Antibody swaps against the FAD assembly factor SdhE

This site on SdhE, from Alphaproteobacteria, posed a problem of mixed chemistry. Across a helix and its adjoining loop, tyrosine rings lay among charged side chains and small hydroxyl groups, so an antibody had to cover nonpolar surface without stranding polar atoms. All structures and outcomes here were computed, and no affinity was measured.

Target sequence: MSFNSLKKTIKYRVSYSGTKETDILYKRYFINQLDKFNQKDLEDIESLLNQFSDNEIYNFLTSKVIIPLEFKRIFNKILNEK

Starting antibody Fv: VH: QVQLKESGPGLVAPSQSLSITCTVSGFPLADYVVHWVRQPPGKGLEWLGVILFSGSTSYNSALMSRVSISKDNSKSQVFLKMKSLQTDDTAMYYCARANFDEEYLRRRIDYWGQGTSVTVSS VL: QAVVTQESALTTSPGETVTLTCRSSTGAVTARHHTNWVQEKPDHLFTGLIGGTSNRIPGVPARFSGSLIGDKAALTITGAQTEDEAIYFCALELPKGVVFGGGTKLTVL

A model of the two together, with the target as the first chain:
Amino acid sequence: MSFNSLKKTIKYRVSYSGTKETDILYKRYFINQLDKFNQKDLEDIESLLNQFSDNEIYNFLTSKVIIPLEFKRIFNKILNEK
Amino acid sequence: QVQLKESGPGLVAPSQSLSITCTVSGFPLADYVVHWVRQPPGKGLEWLGVILFSGSTSYNSALMSRVSISKDNSKSQVFLKMKSLQTDDTAMYYCARANFDEEYLRRRIDYWGQGTSVTVSS
Amino acid sequence: QAVVTQESALTTSPGETVTLTCRSSTGAVTARHHTNWVQEKPDHLFTGLIGGTSNRIPGVPARFSGSLIGDKAALTITGAQTEDEAIYFCALELPKGVVFGGGTKLTVL
């Protein structure tokens, strides 16, 4: 699976959401940061997008729900905008 | 020239499985999204599912237990598999390419295959 | 289950402007739904016209345009031609996947 194919898949997946509020967060945390993610990071992001609904991811990004342990590393990176 | 061509078995007995191959040319399959859609005789279009750039898939929830989509980028082929066919699965089956404009985040279903007829009959 | 509704049939004449609409049972159609319009001609010839609500696919005649009108997506044919006689489907991208409308049979007399 190529790095570019994975990057495009993630971009495609986060360009669609059910709400305006989620679209804003998806642009902020995924689209605008896409170039900082390596192969492992993109694989973990695709995994979380496959496993959770847009609403669940919204709740993780806004700290309303505790992030599952197996995704903690990638969410720490997503939320660290530096 | 962008082309998509479906190839399938034509006739399938009830309870058997269906395999259809979509062979594409004129574009690199890895850079595009491919949808599968069917049209029963005299009826409208029903979306079956999609395969994305990485091979990630999404399916019509009413059919997802029976449908599987995969691809081989090096052979320019997309595969549709369905199990447990019944007579109401009789339809024309199509693959269709979708373009993704990354700058504007826009999606377009642009080129369709000619379709392949599948009849489910004893 | 979302239902996407289109006029079942419309009749127009050459040179007339005709508008086909596409409505969702789940609420207003917006740009987020990435509305696609597809033309079906005999025998089972499908051609993409519009994607992303208003983005015309290269090679599609300029008389075809896409828009949002009120709560619906719309396909407008400005100056209809006899070869435009066809069935037109819209498709909406919804959370559970792509849902097609029932199709509008356009007759050009």

Numbering runs sequentially along each chain, and residues without a heavy-chain or light-chain label belong to the target. At the start, the heavy chain covered the helix around Y12, while the light chain met the stretch from Y16 to D23. Each round was compared with the baseline, the best design up to that point.

Round 1 made heavy-chain F53Y and S56Q in CDR-H2, and predicted affinity decreased. Tyrosine kept the phenylalanine's contacts with S5, K8, T9 and Y12, and glutamine settled against E46, which serine had only grazed. However, heavy-chain E102 lost its packing against K8 and K11, and heavy-chain L105 left K11, so the cost may have arisen in CDR-H3.

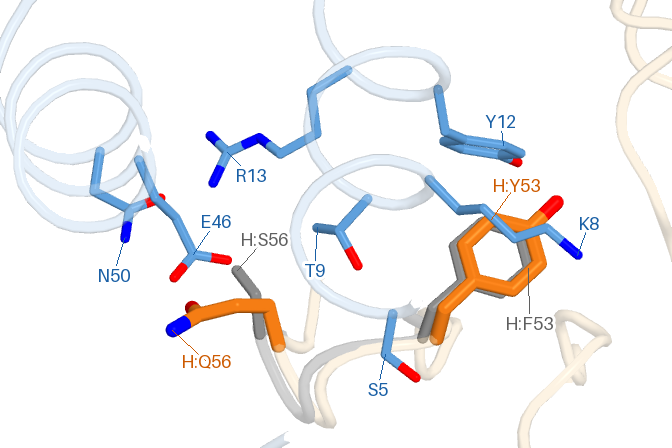
Heavy-chain F53Y and S56Q near K8, T9, Y12 and E46, with old side chains gray, new ones orange and target residues blue. Here and below, any dashes link polar atoms that lie close in one sampled model; a bond that most other predictions lack is treated as absent in the text.

Round 2 paired heavy-chain R107Y in CDR-H3 with light-chain E93G in CDR-L3. Predicted affinity held about level, and the baseline stayed. Arginine's hydrogen bonds to S15 and the Y12 backbone gave way to ring contacts with Y12 and Y16, while glycine lost the glutamate's backbone bond to Y16. New hydrogen bonds from heavy-chain H35 to Y12 and light-chain H34 to the S15 backbone may have compensated.

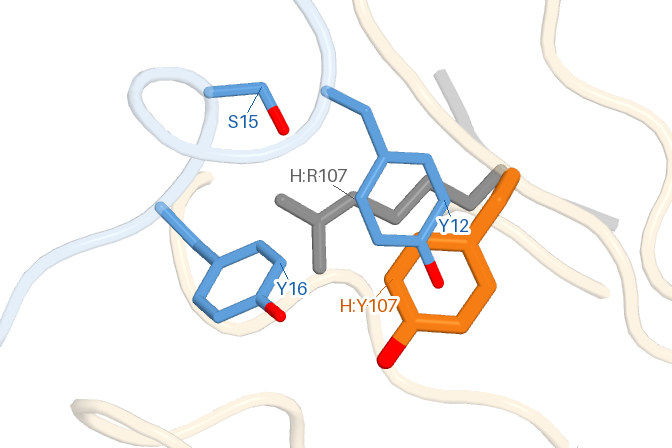
Heavy-chain R107Y beside Y12, S15 and Y16.

In round 3, heavy-chain F53H with light-chain L94G was predicted to diminish binding sharply. Histidine still met S5, K8 and Y12 and now hydrogen-bonded to T9, but heavy-chain D31 lost its backbone bond to K8. The light-chain position only brushed Y16 either way. A more polar ring or a looser CDR-L3 could be responsible, though the contacts hardly explained so large a drop.

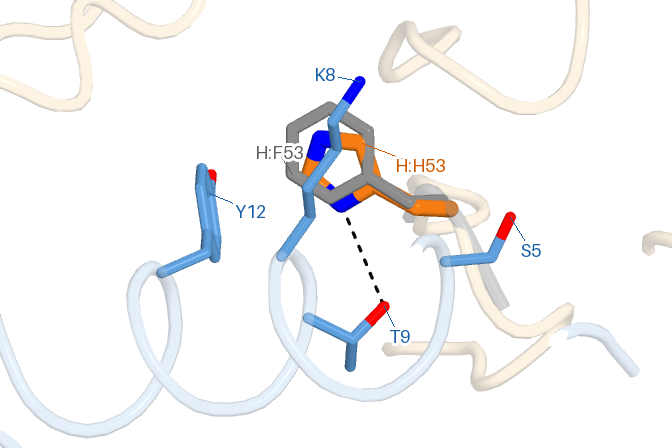
Heavy-chain F53H among S5, K8, T9 and Y12.

Round 4 introduced heavy-chain L52N and L105N, giving what was expected to be a far weaker binder. The first leucine had rested against T9, Y12 and R13, and the second against K11 and S15. The variant could not be placed reliably on the target, so its contacts were unknown. Small polar amides were plausibly poor replacements for that nonpolar cover.

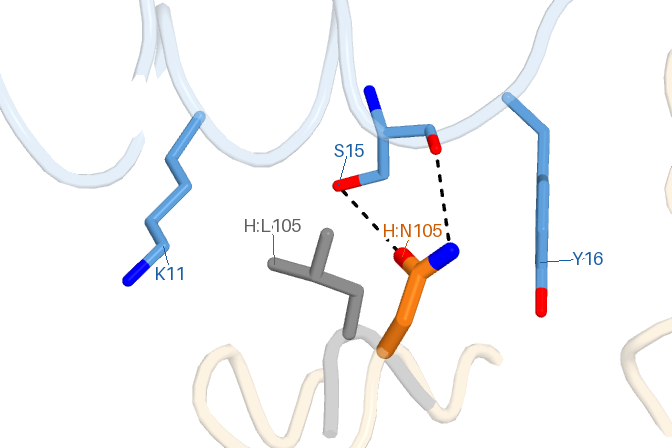
Heavy-chain L105N with K11, S15 and Y16.

For heavy-chain F100L and R108L in round 5, the predicted effect was neutral, and neither was kept. Leucine reached K11, Y12 and S15 as phenylalanine had, suggesting that an aromatic ring was not essential there. Heavy-chain position 108 had no lasting target contact in either form.

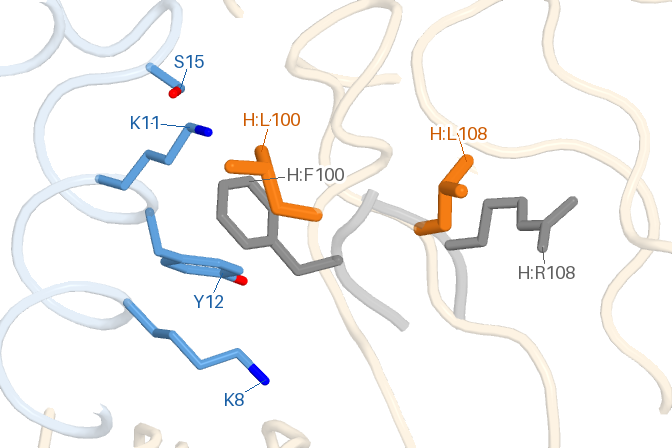
Heavy-chain F100L and R108L with K8, K11, Y12 and S15.

Round 6 tried light-chain E93Q and K96R. Predicted affinity increased, and both entered the baseline. Glutamine gave up the backbone hydrogen bond to Y16 and only skimmed Y12 and Y16, while neither lysine nor arginine held the target steadily. The contacts did not explain the gain, although removing a charge at the interface may have lowered the cost of shedding water.

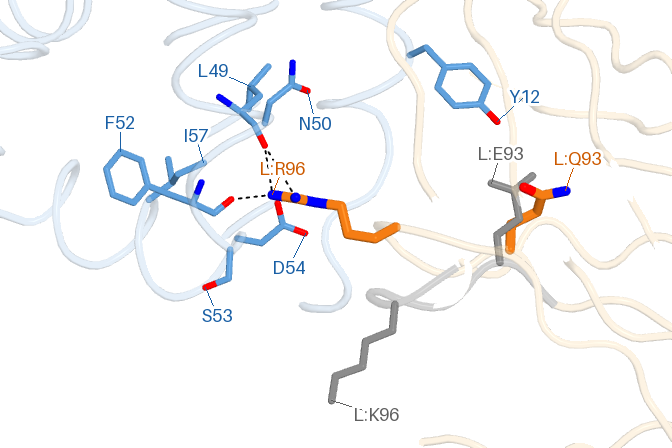
Light-chain E93Q and K96R, with the old binder laid onto the new pose, shown with Y12, N50, S53 and D54.

Heavy-chain A30T and S54T, in round 7, left predicted affinity essentially unchanged and were set aside. The first threonine came just within reach of S5 and K8. The second preserved serine's hydrogen bonds to T9 and E46 and added packing against S5 and E46, with no evident net benefit.

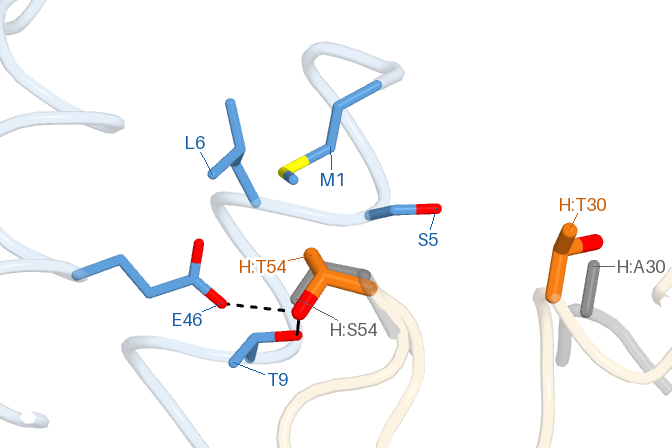
Heavy-chain A30T and S54T with M1, S5, L6, T9 and E46.

Round 8 combined heavy-chain L105F with light-chain R96Y, a pair expected to reduce affinity. Phenylalanine retained the leucine's contact with S15 and also reached I31, while the light-chain position still had no steady partner. These contacts offered no clear reason for the loss.

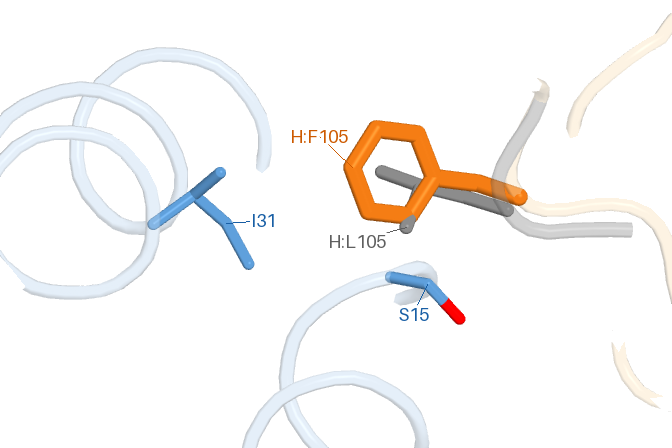
Heavy-chain L105F beside S15 and I31.

With heavy-chain L52I and F100Y in round 9, predicted affinity decreased steeply. Isoleucine still met T9, Y12 and R13, but tyrosine held only Y12, giving up K11 and S15. Heavy-chain F53 also left S5, and heavy-chain T57 lost a backbone bond to R13. Altered branching or the added hydroxyl may have disturbed a close fit along the helix.

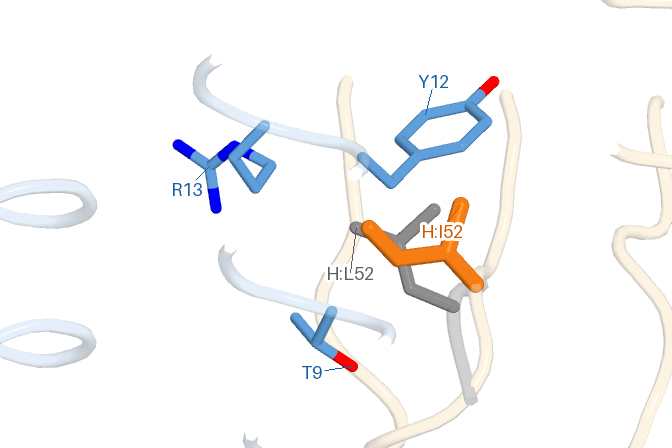
Heavy-chain L52I beside T9, Y12 and R13.

Round 10 made heavy-chain A98D and light-chain P95S. The predicted effect was positive, and both swaps were carried forward. Where alanine had made no steady contact, aspartate touched Y12 and hydrogen-bonded to it, and heavy-chain H35 gained a bond to the same tyrosine. Serine replaced proline's packing against Y16 with a backbone hydrogen bond. A carboxylate suits a tyrosine hydroxyl, and removing proline frees a backbone NH, so either swap could have helped.

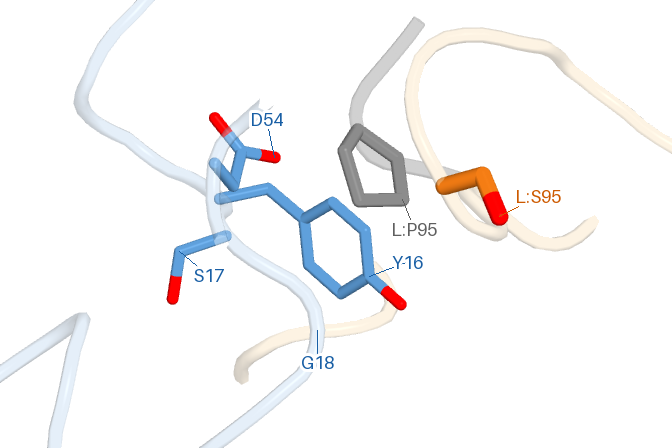
Light-chain P95S with Y16, S17, G18 and D54.

In round 11, light-chain R32S and L94T were predicted to boost binding, and they joined the baseline. In CDR-L1, arginine had lain along T19 and K20 and formed a salt bridge with D23. Serine instead hydrogen-bonded to D23, sat against G18 and T19, and bonded backbone to backbone with G18. Threonine made only glancing contact, like the leucine before it, but neighbouring light-chain S95 paired with the S17 backbone. Smaller side chains probably let the main chains approach, outweighing the lost salt bridge between heavy-chain D31 and K8.

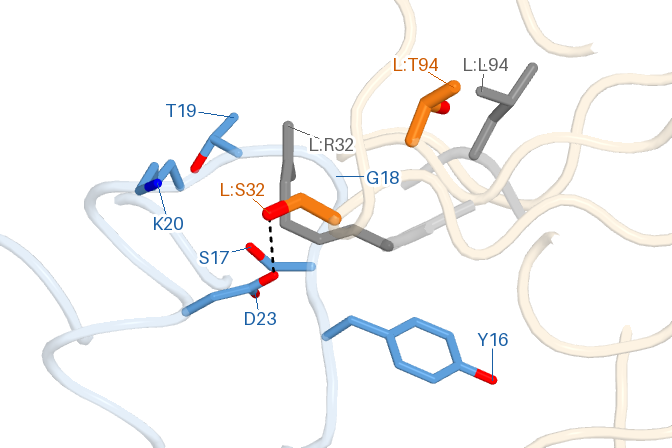
Light-chain R32S and L94T with S17, G18, T19, K20 and D23.

Round 12 tested heavy-chain D98W with the reversion light-chain S32R, and the predicted effect was strongly negative. Tryptophan scarcely reached Y12 and lost the aspartate's hydrogen bond. Arginine recovered the D23 salt bridge but gave up the backbone pairing with G18. Either loss could have mattered, and the restored salt bridge did not rescue the pair.

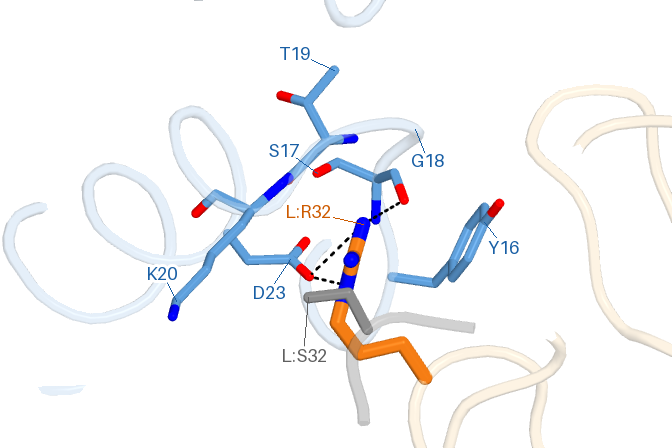
Light-chain S32R with Y16, G18, T19, K20 and D23.

Heavy-chain V50L and L52Q, in round 13, were expected to make a weaker binder. The new leucine pressed more fully against Y12 than valine had, and glutamine kept the T9 and Y12 contacts while bonding to the T9 backbone. Elsewhere, hydrogen bonds from heavy-chain S56 to N50 and light-chain S32 to G18 disappeared, suggesting that local gains came at the expense of the wider fit.

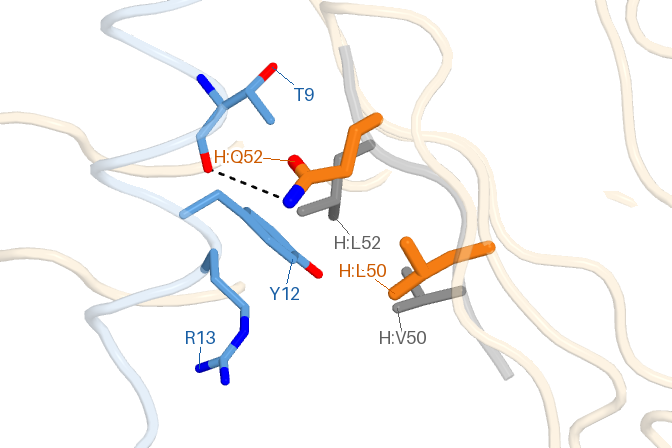
Heavy-chain V50L and L52Q near T9, Y12 and R13.

Round 14 introduced heavy-chain V33A and R107P, and predicted affinity decreased. Alanine in CDR-H1 nearly lost the valine's contact with Y12. Proline still touched Y12 but lacked arginine's contact with Y16 and its hydrogen bonds to S15 and the Y12 backbone. Light-chain S32 also came away from G18 and T19. Unlike tyrosine in round 2, proline may have been too small to make up for the missing bonds.

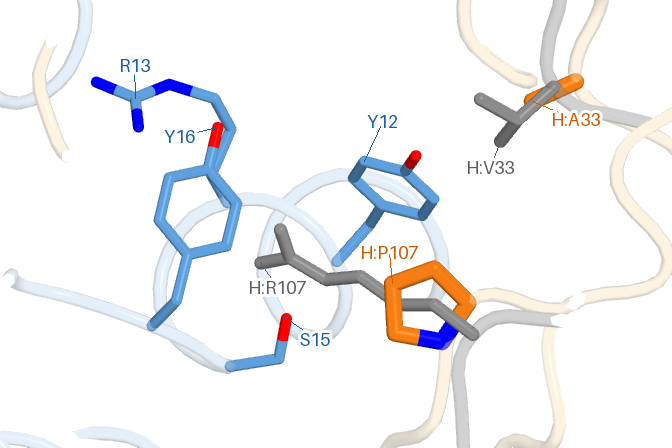
Heavy-chain V33A and R107P with Y12, R13, S15 and Y16.

In round 15, heavy-chain S54V and L105I made little difference to predicted affinity, so the baseline stood. Valine lost serine's side-chain hydrogen bonds to T9 and E46 but nestled among M1, S5, L6, T9 and E46. Isoleucine kept S15 and I31, left K11 and gained a backbone bond to Y16. The exchanges appeared to balance.

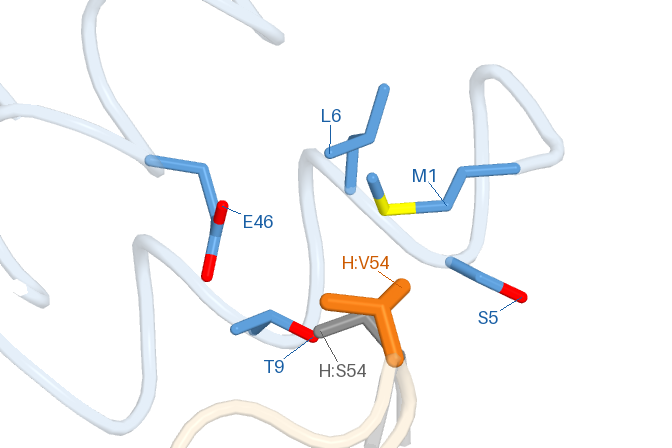
Heavy-chain S54V among M1, S5, L6, T9 and E46.

Round 16 paired heavy-chain S54I with light-chain T94S. The variant was expected to bind about as well as the baseline and was not adopted. Isoleucine made none of the original serine's hydrogen bonds but covered the same residues as valine had, again suggesting that nonpolar contact could substitute. The light-chain position remained at the fringe of S17.

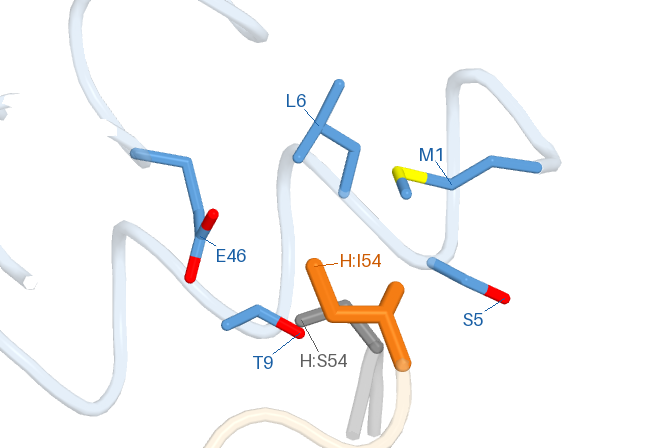
Heavy-chain S54I among M1, S5, L6, T9 and E46.

Heavy-chain S54H and light-chain H33T, in round 17, were expected to reduce affinity greatly. The new histidine touched M1 and bonded to S5 but abandoned T9 and E46, perhaps because its ring did not fit where branched side chains had. Threonine lost a faint contact with G18, and adjacent light-chain S32 lost its backbone bond there, so the damage could have come from either chain.

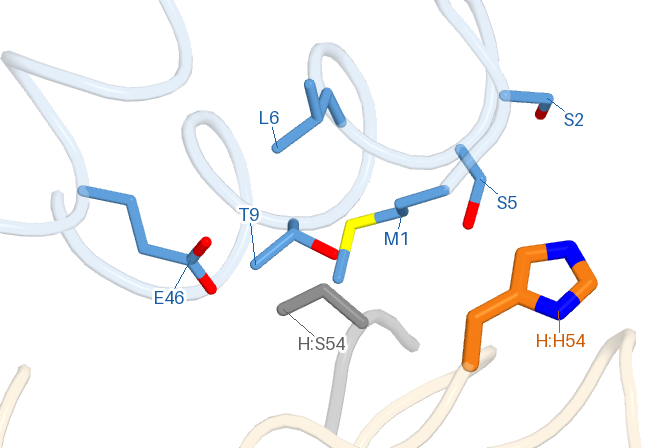
Heavy-chain S54H with M1, S5, T9 and E46.

The best design came from round 11 and was expected to be a far stronger binder than the start, with a confidently modelled interface. It carried heavy-chain A98D and light-chain R32S, E93Q, L94T, P95S and K96R.

Final sequence: VH: QVQLKESGPGLVAPSQSLSITCTVSGFPLADYVVHWVRQPPGKGLEWLGVILFSGSTSYNSALMSRVSISKDNSKSQVFLKMKSLQTDDTAMYYCARDNFDEEYLRRRIDYWGQGTSVTVSS VL: QAVVTQESALTTSPGETVTLTCRSSTGAVTASHHTNWVQEKPDHLFTGLIGGTSNRIPGVPARFSGSLIGDKAALTITGAQTEDEAIYFCALQTSRGVVFGGGTKLTVL

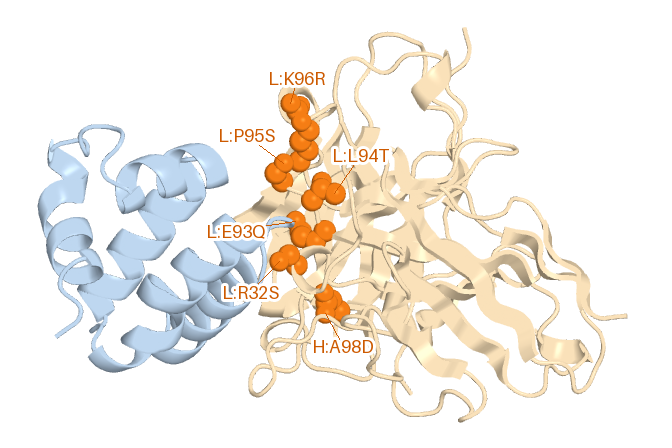
The whole final complex, with the target pale blue, the binder pale orange and side chains that differ from the start as orange spheres.

Because swaps came in pairs, preferences at single positions remained inferences. The predictions favored surrounding Y12 with nonpolar side chains at heavy-chain V33, L52 and F100, and hydrogen-bonding partners at heavy-chain H35, D98 and R107. Along the helix, heavy-chain F53 covered K8, heavy-chain E102 paired its charge with K11, and heavy-chain L105 spanned K11, S15 and I31. At the target loop, the predictions favored neutral light-chain Q93 beside Y16 and small residues at light-chain S32 and S95, whose backbones paired with G18 and S17. Heavy-chain position 54 accepted serine, threonine, valine or isoleucine, and heavy-chain position 100 accepted leucine.

The changes to avoid, by the same predictions, were replacing heavy-chain L52, putting more polar rings at heavy-chain positions 53 and 100, adding rings at heavy-chain positions 54, 98 and 105, and shrinking heavy-chain V33 and R107 together. Variants that gave up the backbone pairing with G18 also fared poorly, even when a salt bridge took its place.